# A minibinder interface with bacterial ribosomal protein uL13

The target was the bacterial large ribosomal subunit protein uL13.

Target sequence: MNTYTVKASDIKRDWHVIDASGRVLGEVAAEAAKYLMGKHKPMFCRNLDCGDYVVIINAKKVTVTGNKLDQKIYYRHSGFPGGFRQEKLGDLLKTKPLFVIEHAVKGMIPRNTLGAQILAKLKVYEGEEHPHASQTGEVSKES

Starting binder sequence: PSELAEIYMMIFDEVMLYLLERMPKKEVKRYARIFYENNVDELEKEEDRRIFYQHFLDFLKYVDNYPQ

Modelled complex:
Amino acid sequence: MNTYTVKASDIKRDWHVIDASGRVLGEVAAEAAKYLMGKHKPMFCRNLDCGDYVVIINAKKVTVTGNKLDQKIYYRHSGFPGGFRQEKLGDLLKTKPLFVIEHAVKGMIPRNTLGAQILAKLKVYEGEEHPHASQTGEVSKES
Amino acid sequence: PSELAEIYMMIFDEVMLYLLERMPKKEVKRYARIFYENNVDELEKEEDRRIFYQHFLDFLKYVDNYPQ
């Protein structure tokens, strides 16, 4: 009876810590999305979230790229003054780093029912400290 | 545009330009659409939604012409 369905209890979920310090926002978001979606795993269960938990630390220390050339091309086509967006993003990271990183990751995950479950496993923190150390030792089980 | 709309466009640009250097144009366009669709409804003013939509379209045109 119970041998013909894959159950959530059969899915092993690891916890990954991503230190955002000195890393580019797009790099951090892409790595987080990969783990959250389970793209690093060889097996997918049909219609099941097989992704892992992701803890991002030092969110306010993430960097933005210094390369602004492509943004200037946008603004010529759109008519917007665009020269300051990279600098404004840097300032925004000082005040709302969690919002920035969460939305960068959110933008990489398809909007559907699984997407909401996937994003619920993302935890973002401004500094080095986070409350999941006991959960990584308590929740994570060696297989 | 409102502050929220500018924030979404700033985050959009930073992530999408990073991806453009690392994956095929087709995949970048797919992620750009996902990002747009995930965030556009958070903008309450129609002017902001129009500005964000145009920004998304301008990025798609930029990708078409991007040398790889």
């Amino acid at each position: 009876m119970n041998t013909y369905t894959v159950k959530a209890s059969d899915i092993k979920r690891d916890w990954h810590v991503i230190d955002a310090s000195g890393r580019v926002l797009g790099e951090v978001a892409a790595e987080a999305a990969k783990y959250l979606m389970g793209k690093h795993k060889p097996m997918f269960c049909r219609n099941l979230d097989c992704g892992d938990y992701v803890v991002i630390i030092n969110a306010k220390k993430v960097t933005v790229t210094g390369n602004k050339l492509d943004q200037k091309i946008y603004y010529r086509h759109s008519g917007f003054p665009g020269g300051f967006r990279q600098e404004k993003l840097g300032d925004l990271l000082k005040t709302k780093p969690l919002f920035v990183i969460e939305h960068a990751v959110k933008g990489m995950i398809p909007r559907n029912t699984l997407g909401a479950q996937i994003l619920a496993k993302l935890k973002v923190y401004e500094g080095e400290e986070h409350p999941h150390a006991s959960q990584t030792g308590e929740v994570s089980k060696e297989s | 545009p409102s502050e929220l709309a500018e924030i979404y466009m700033m985050i959009f640009d930073e992530v999408m330009l990073y991806l453009l250097e690392r994956m095929p144009k087709k995949e970048v366009k797919r992620y750009a659409r996902i990002f747009y669709e995930n965030n556009v409804d958070e903008l309450e003013k129609e002017e902001d939604r129009r500005i964000f939509y145009q920004h998304f379209l301008d990025f798609l045109k930029y990708v078409d012409n991007y040398p790889q």

All structures and binding effects reported here were computed, and none were measured.

## Aromatic contacts and the third helix

The first variant combined Y31F and F59M. Binder Tyr31 had hydrogen-bonded to target Lys39 and rested against Met108, while binder Phe59 lay against target Tyr74. The predicted result was parity with the incumbent, here the starting design, which was kept. Phe31 retained the Met108 contact without the hydrogen bond, and Met59 made no lasting contact. New packing elsewhere, including binder Ile34 against target Met108, may have compensated.

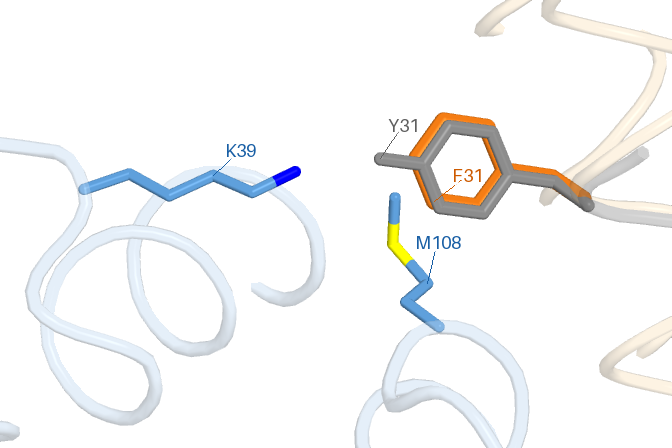
Y31F beside target Lys39 and Met108, with the old side chain gray, the new one orange and target residues blue. Here and below, any dashes link polar atoms that lie close in one sampled model; the description keeps to bonds found in a majority of the models.

F59V alone replaced the ring that met target Tyr74. It yielded a binder predicted to grip about as firmly as the incumbent, and was not kept. Val59 no longer engaged the target, and binder Tyr62 also left Tyr74, suggesting that this packing contributed little.

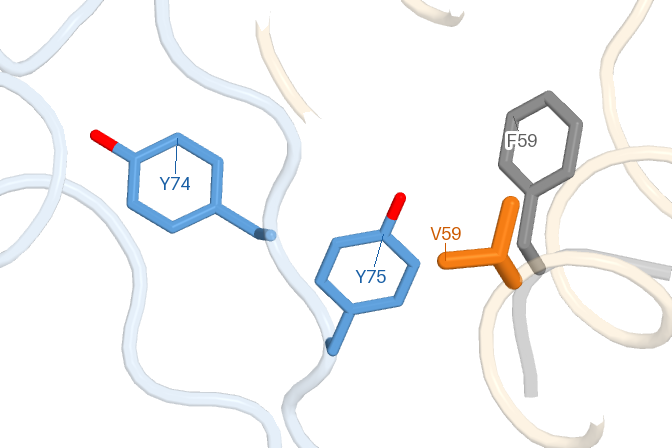
F59V near target Tyr74 and Tyr75.

Y18R and Y62R removed tyrosines that lay against target Gly26 and Glu27, and against Ile73 and Tyr74, respectively. The complex was predicted to form less readily, so both changes were dropped. Arg18 met target Val24 and formed a salt bridge with Glu27, while Arg62 moved to target Phe80. Added positive charge may have suited this lysine- and arginine-rich target poorly, but neither change could be blamed individually.

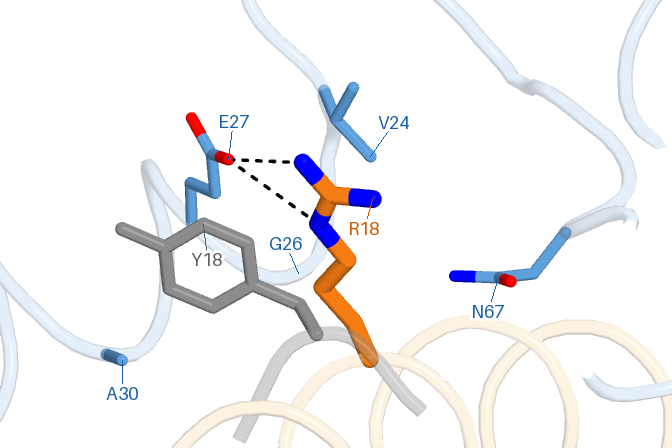
Y18R among target Val24, Gly26, Glu27, Ala30 and Asn67.

I51L altered a third-helix position with no persistent target contact. The resulting binder was predicted to be about as tight as the incumbent, which stayed. Leu51 did not engage the target either, consistent with a conservative swap outside the main interface.

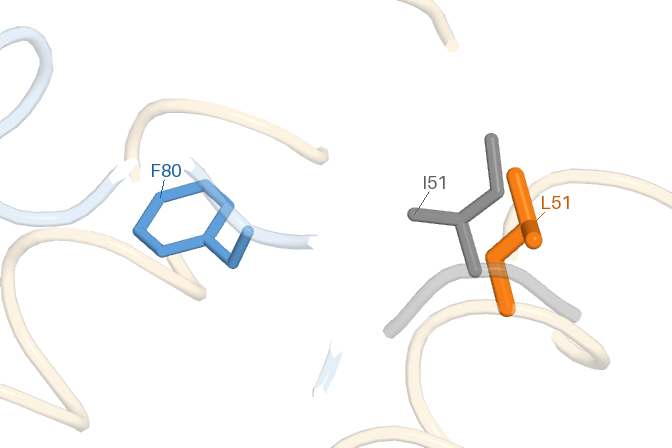
I51L near target Phe80.

## The start of helix 1 and the end of helix 2

A5L was paired with N38S. Binder Ala5 had made no lasting contact, whereas Asn38 had hydrogen-bonded with target Lys106 and Ile109 and leaned against Lys106 and Arg111. The model estimated that the pair boosted binding, and this variant became the incumbent. Leu5 grazed target Phe80, and Ser38 kept only the bond to the Ile109 backbone. Binder Met9, Tyr18 and Ile34 gained packing with target Phe80, Val24 and Met108, respectively. Better nonpolar contact may have outweighed the lost bonds, although the two changes' contributions were not separated.

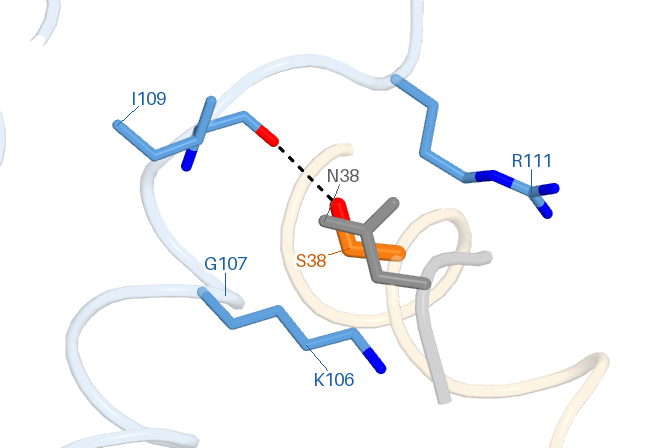
N38S beside target Lys106, Gly107, Ile109 and Arg111.

L5I replaced the leucine that grazed target Phe80. Its predicted effect was to leave binding about as it was, and Leu5 was retained. Ile5 and binder Met9 both lost touch with Phe80, suggesting that those contacts were dispensable or offset by polar contacts gained elsewhere.

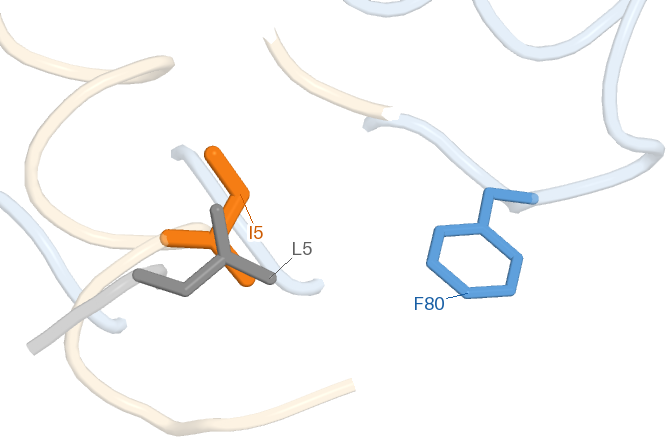
L5I near target Phe80.

N39H altered a binder residue that only brushed target His103, Lys106 and Gly107. The predicted result was a gain over the incumbent, and His39 was carried forward alongside Leu5 and Ser38. It hydrogen-bonded to both the backbone and side chain of target His103 and lay against His103 and Lys106. The imidazole ring probably helped by combining polar atoms with a flat packing surface, even though binder Ser38 lost its bond to target Ile109.

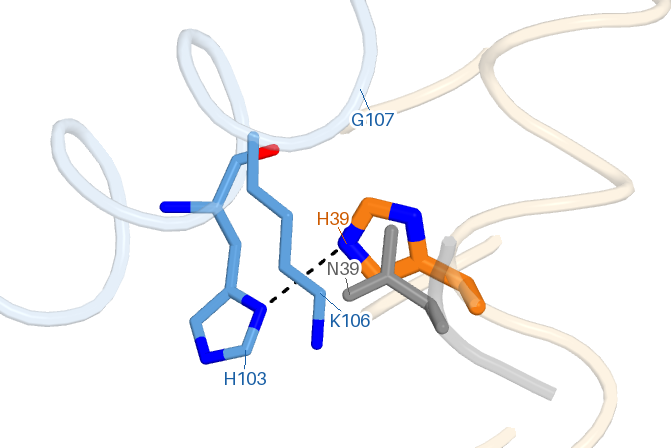
N39H beside target His103, Lys106 and Gly107.

## The face of helix 1 and nearby positions

I11A and L17Y were made together. Binder Ile11 had nestled against target Val100, His103 and Ala104, while Leu17 had no stable contact in the incumbent. The pair yielded a binder predicted to grip far less firmly, and was discarded. Ala11 reached only target Ala104, and Tyr17 skimmed Ile73 and His77. An underfilled hydrophobic site was a plausible cause, though this variant alone could not establish it.

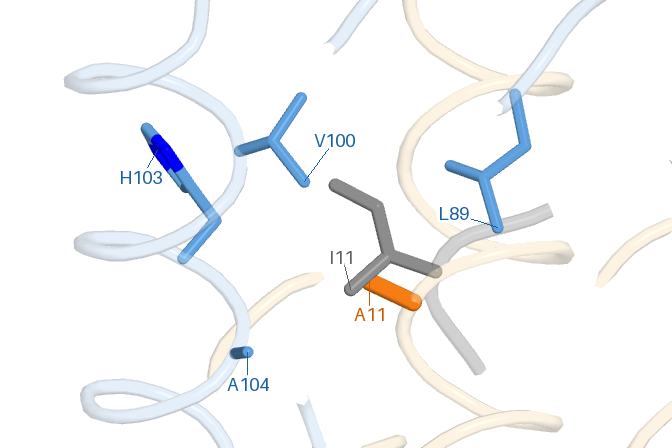
I11A facing target Leu89, Val100, His103 and Ala104.

R30Q removed a positive charge in helix 2 that sat near the similarly charged target Lys39 and Arg46. The complex was predicted to form about as readily, and Arg30 stayed. Gln30 made no lasting contact. Any repulsion it relieved was probably weak, as is common between flexible, exposed side chains.

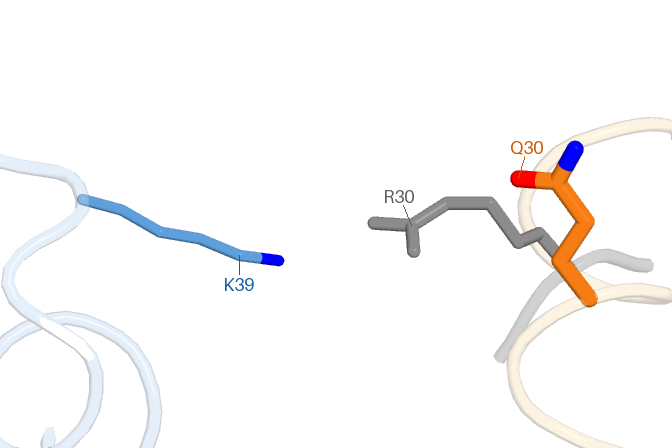
R30Q near target Lys39.

I11S placed a small polar residue where isoleucine had met target Val100, His103 and Ala104. The resulting binder was predicted to be far looser than the incumbent, which was retained. Ser11 only grazed target Leu25 and Val100, and binder Val15 lost contact with target Ala104. Serine probably left the site unfilled while bringing a hydroxyl into nonpolar surroundings.

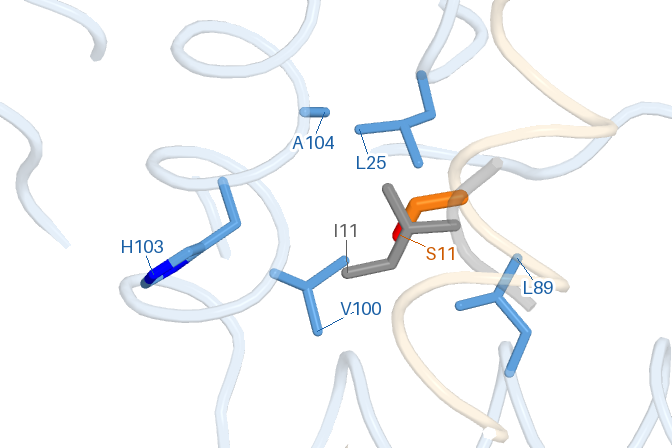
I11S facing target Leu25, Leu89, Val100, His103 and Ala104.

L17Y was then tested alone, again replacing a leucine without stable target contact. The model estimated essentially no change in binding, and it was not adopted. Tyr17 settled against target Asp70 and Tyr74 without evident benefit. This tolerance pointed to I11A as the main cause of the earlier paired loss.

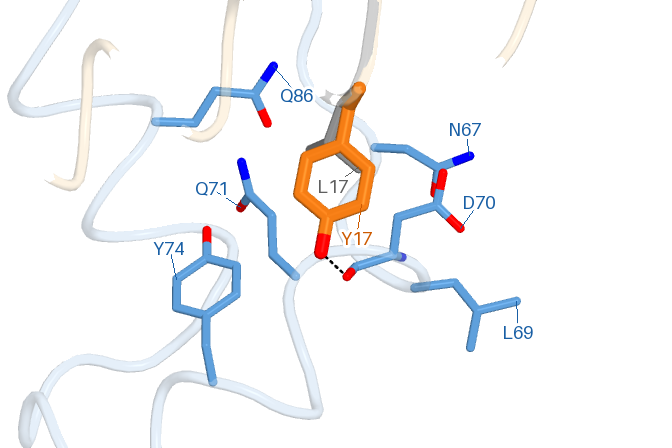
L17Y near target Asn67, Leu69, Asp70, Gln71, Tyr74 and Gln86.

## Helix 3 and the target surface around His77

I7M was combined with Q54L. Binder Ile7 had rested against target Leu92 and Phe99, and Gln54 had brushed target His77. Their predicted effect was to leave binding much as it was, so neither was kept. Met7 preserved the contacts of isoleucine, as might be expected of another sizeable nonpolar residue. Leu54 lay against target His77, and binder Asp58 gained a hydrogen bond to it, with no net advantage.

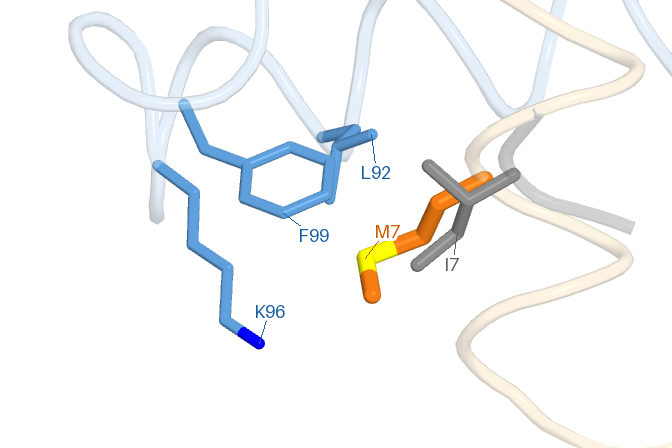
I7M beside target Leu92, Lys96 and Phe99.

Q54T shortened the side chain that brushed target His77. The predicted result was parity, and the incumbent stood. Thr54 had no lasting contact, suggesting that the original touch mattered little.

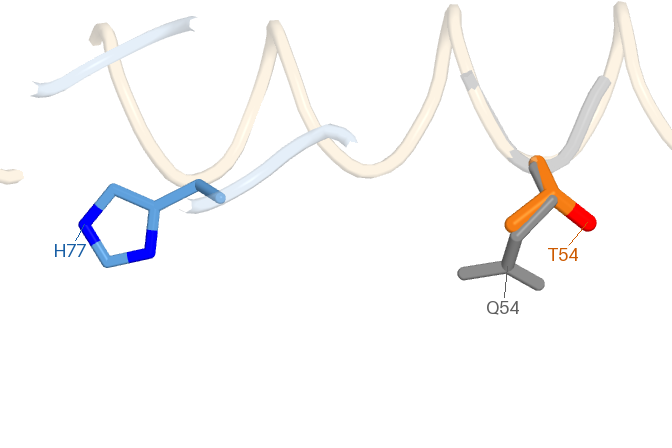
Q54T near target His77.

Q54E and D58N moved a negative charge along helix 3, between residues that both lightly touched target His77. They yielded a binder predicted to grip about as firmly, and were not retained. Glu54 made no stable contact, while Asn58 skimmed target Tyr74, His77 and Ser78. Such loose contacts probably made the charge's placement unimportant.

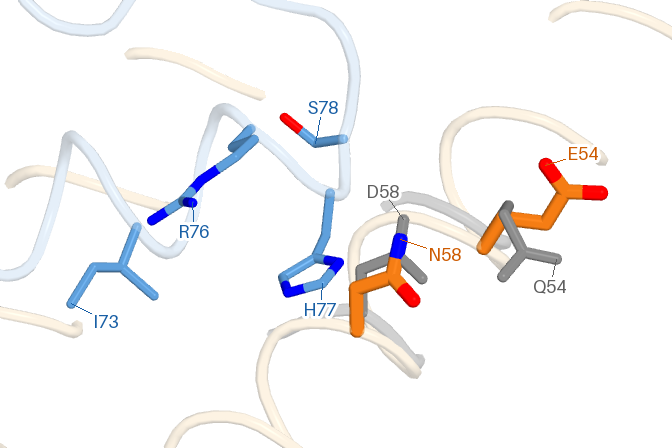
D58N and Q54E near target Ile73, Arg76, His77 and Ser78.

## Packing along helices 1 and 3

Y18H exchanged the ring lying against target Gly26 and Glu27. The complex was predicted to form about as readily, and Tyr18 stayed. His18 preserved those contacts, added target Val24 and hydrogen-bonded to the Glu27 backbone. Either flat ring apparently covered this patch adequately.

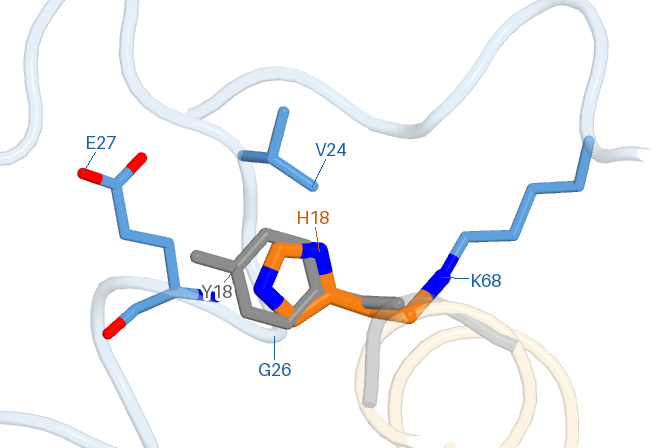
Y18H beside target Val24, Gly26, Glu27 and Lys68.

I11L altered the branching of the side chain seated against target Val100, His103 and Ala104. The resulting binder was predicted to be about as tight as the incumbent, which kept Ile11. Leu11 touched target Leu25, Leu89, Val100 and His103 only lightly, and binder Ile7 and Tyr8 lost contact with target Phe99. Set against alanine and serine, this suggested that nonpolar bulk mattered more than exact shape.

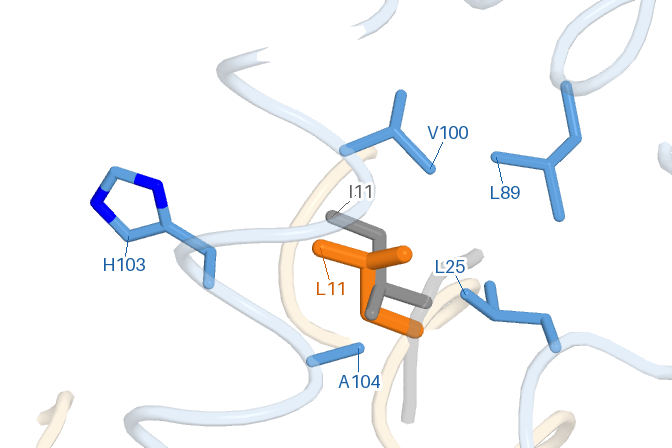
I11L facing target Leu25, Leu89, Val100, His103 and Ala104.

H55F replaced a histidine that grazed target Arg85. The model estimated no appreciable change in binding, and it was not adopted. Phe55 lay against target Tyr74, and binder Asp58 hydrogen-bonded to the backbone of target Ser78. The contacts did not explain the absence of a gain.

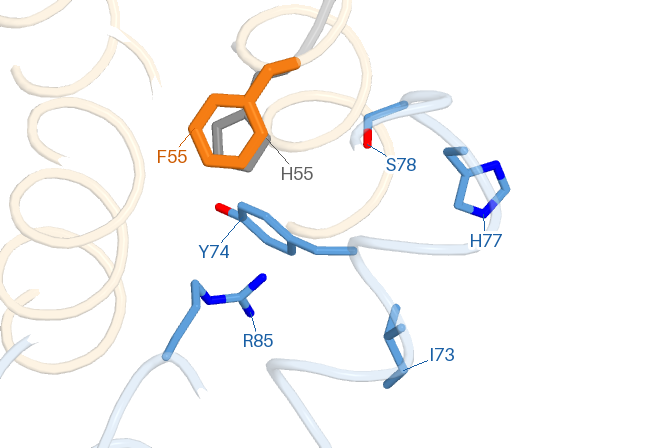
H55F near target Ile73, Tyr74, His77, Ser78 and Arg85.

Y62A removed a ring that, in the incumbent, only skimmed target Asp70 and Ile73. Its predicted effect was to leave binding about as it was, and Tyr62 stayed. Ala62 brushed target His77 and Ser78, while binder Glu14 gained a hydrogen bond to target Gln86. The ring therefore seemed dispensable here.

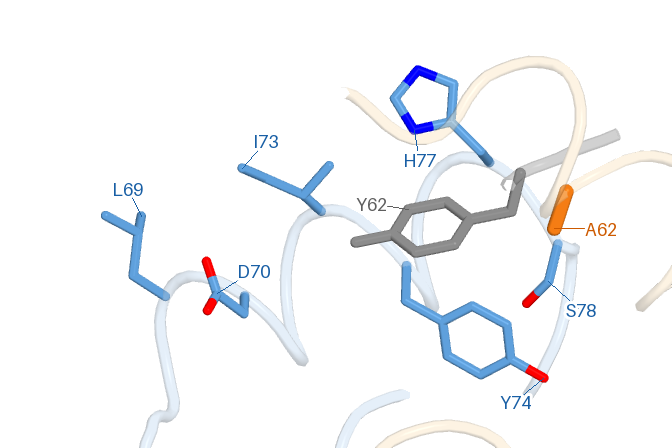
Y62A near target Leu69, Asp70, Ile73, Tyr74, His77 and Ser78.

V15I was paired with Q54N. Binder Val15 had contacted target Ala104 and Met108, and Gln54 had brushed target His77. The predicted result was parity, so neither was kept. Ile15 held target Ala104 and traded Met108 for Leu25, probably an even hydrophobic exchange. Asn54 made no lasting contact.

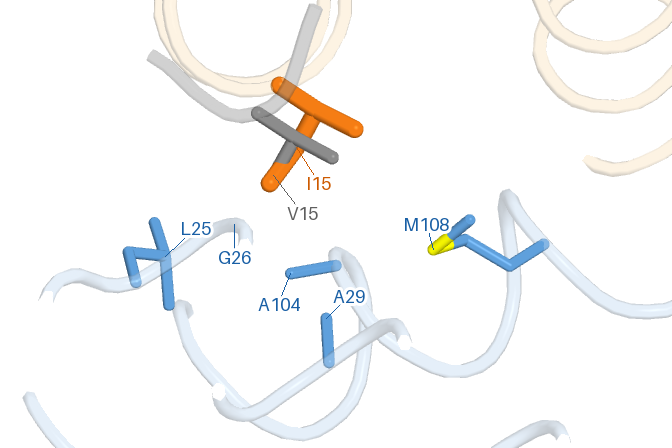
V15I among target Leu25, Gly26, Ala29, Ala104 and Met108.

## The interface as a whole

The best design carried A5L, N38S and N39H. It was predicted to bind far better than the starting design, with a confidently modelled interface.

Final binder sequence: PSELLEIYMMIFDEVMLYLLERMPKKEVKRYARIFYESHVDELEKEEDRRIFYQHFLDFLKYVDNYPQ

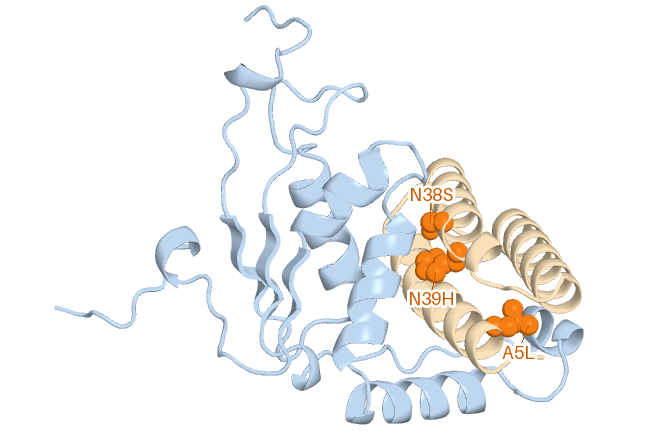
The final complex, with the target pale blue, the binder pale orange and side chains that differ from the start as orange spheres.

The predictions favored a nonpolar face on helix 1, with a bulky aliphatic residue at binder position 11 filling the site by target Val100, His103 and Ala104. Isoleucine or methionine served at position 7, valine or isoleucine at 15, and tyrosine or histidine at 18. Binder Tyr8, Met10 and Leu19 extended this face, and Glu14 hydrogen-bonded to target Thr65, but these were never varied.

On helix 2, the predictions favored histidine at position 39, bonding with target His103, while Ser38 was favored only jointly with Leu5. Also present, though untested, were the packing of binder Ile34 against target Met108 through Pro110, a backbone hydrogen bond between binder Phe35 and target Gly107, and salt bridges from binder Asp41 and Glu42 to target Arg111 and Lys106, respectively.

The predictions disfavored small residues at position 11 most strongly, and also the paired arginines at 18 and 62. Extra contacts from helix 3 to target Tyr74 or His77 brought no predicted gain.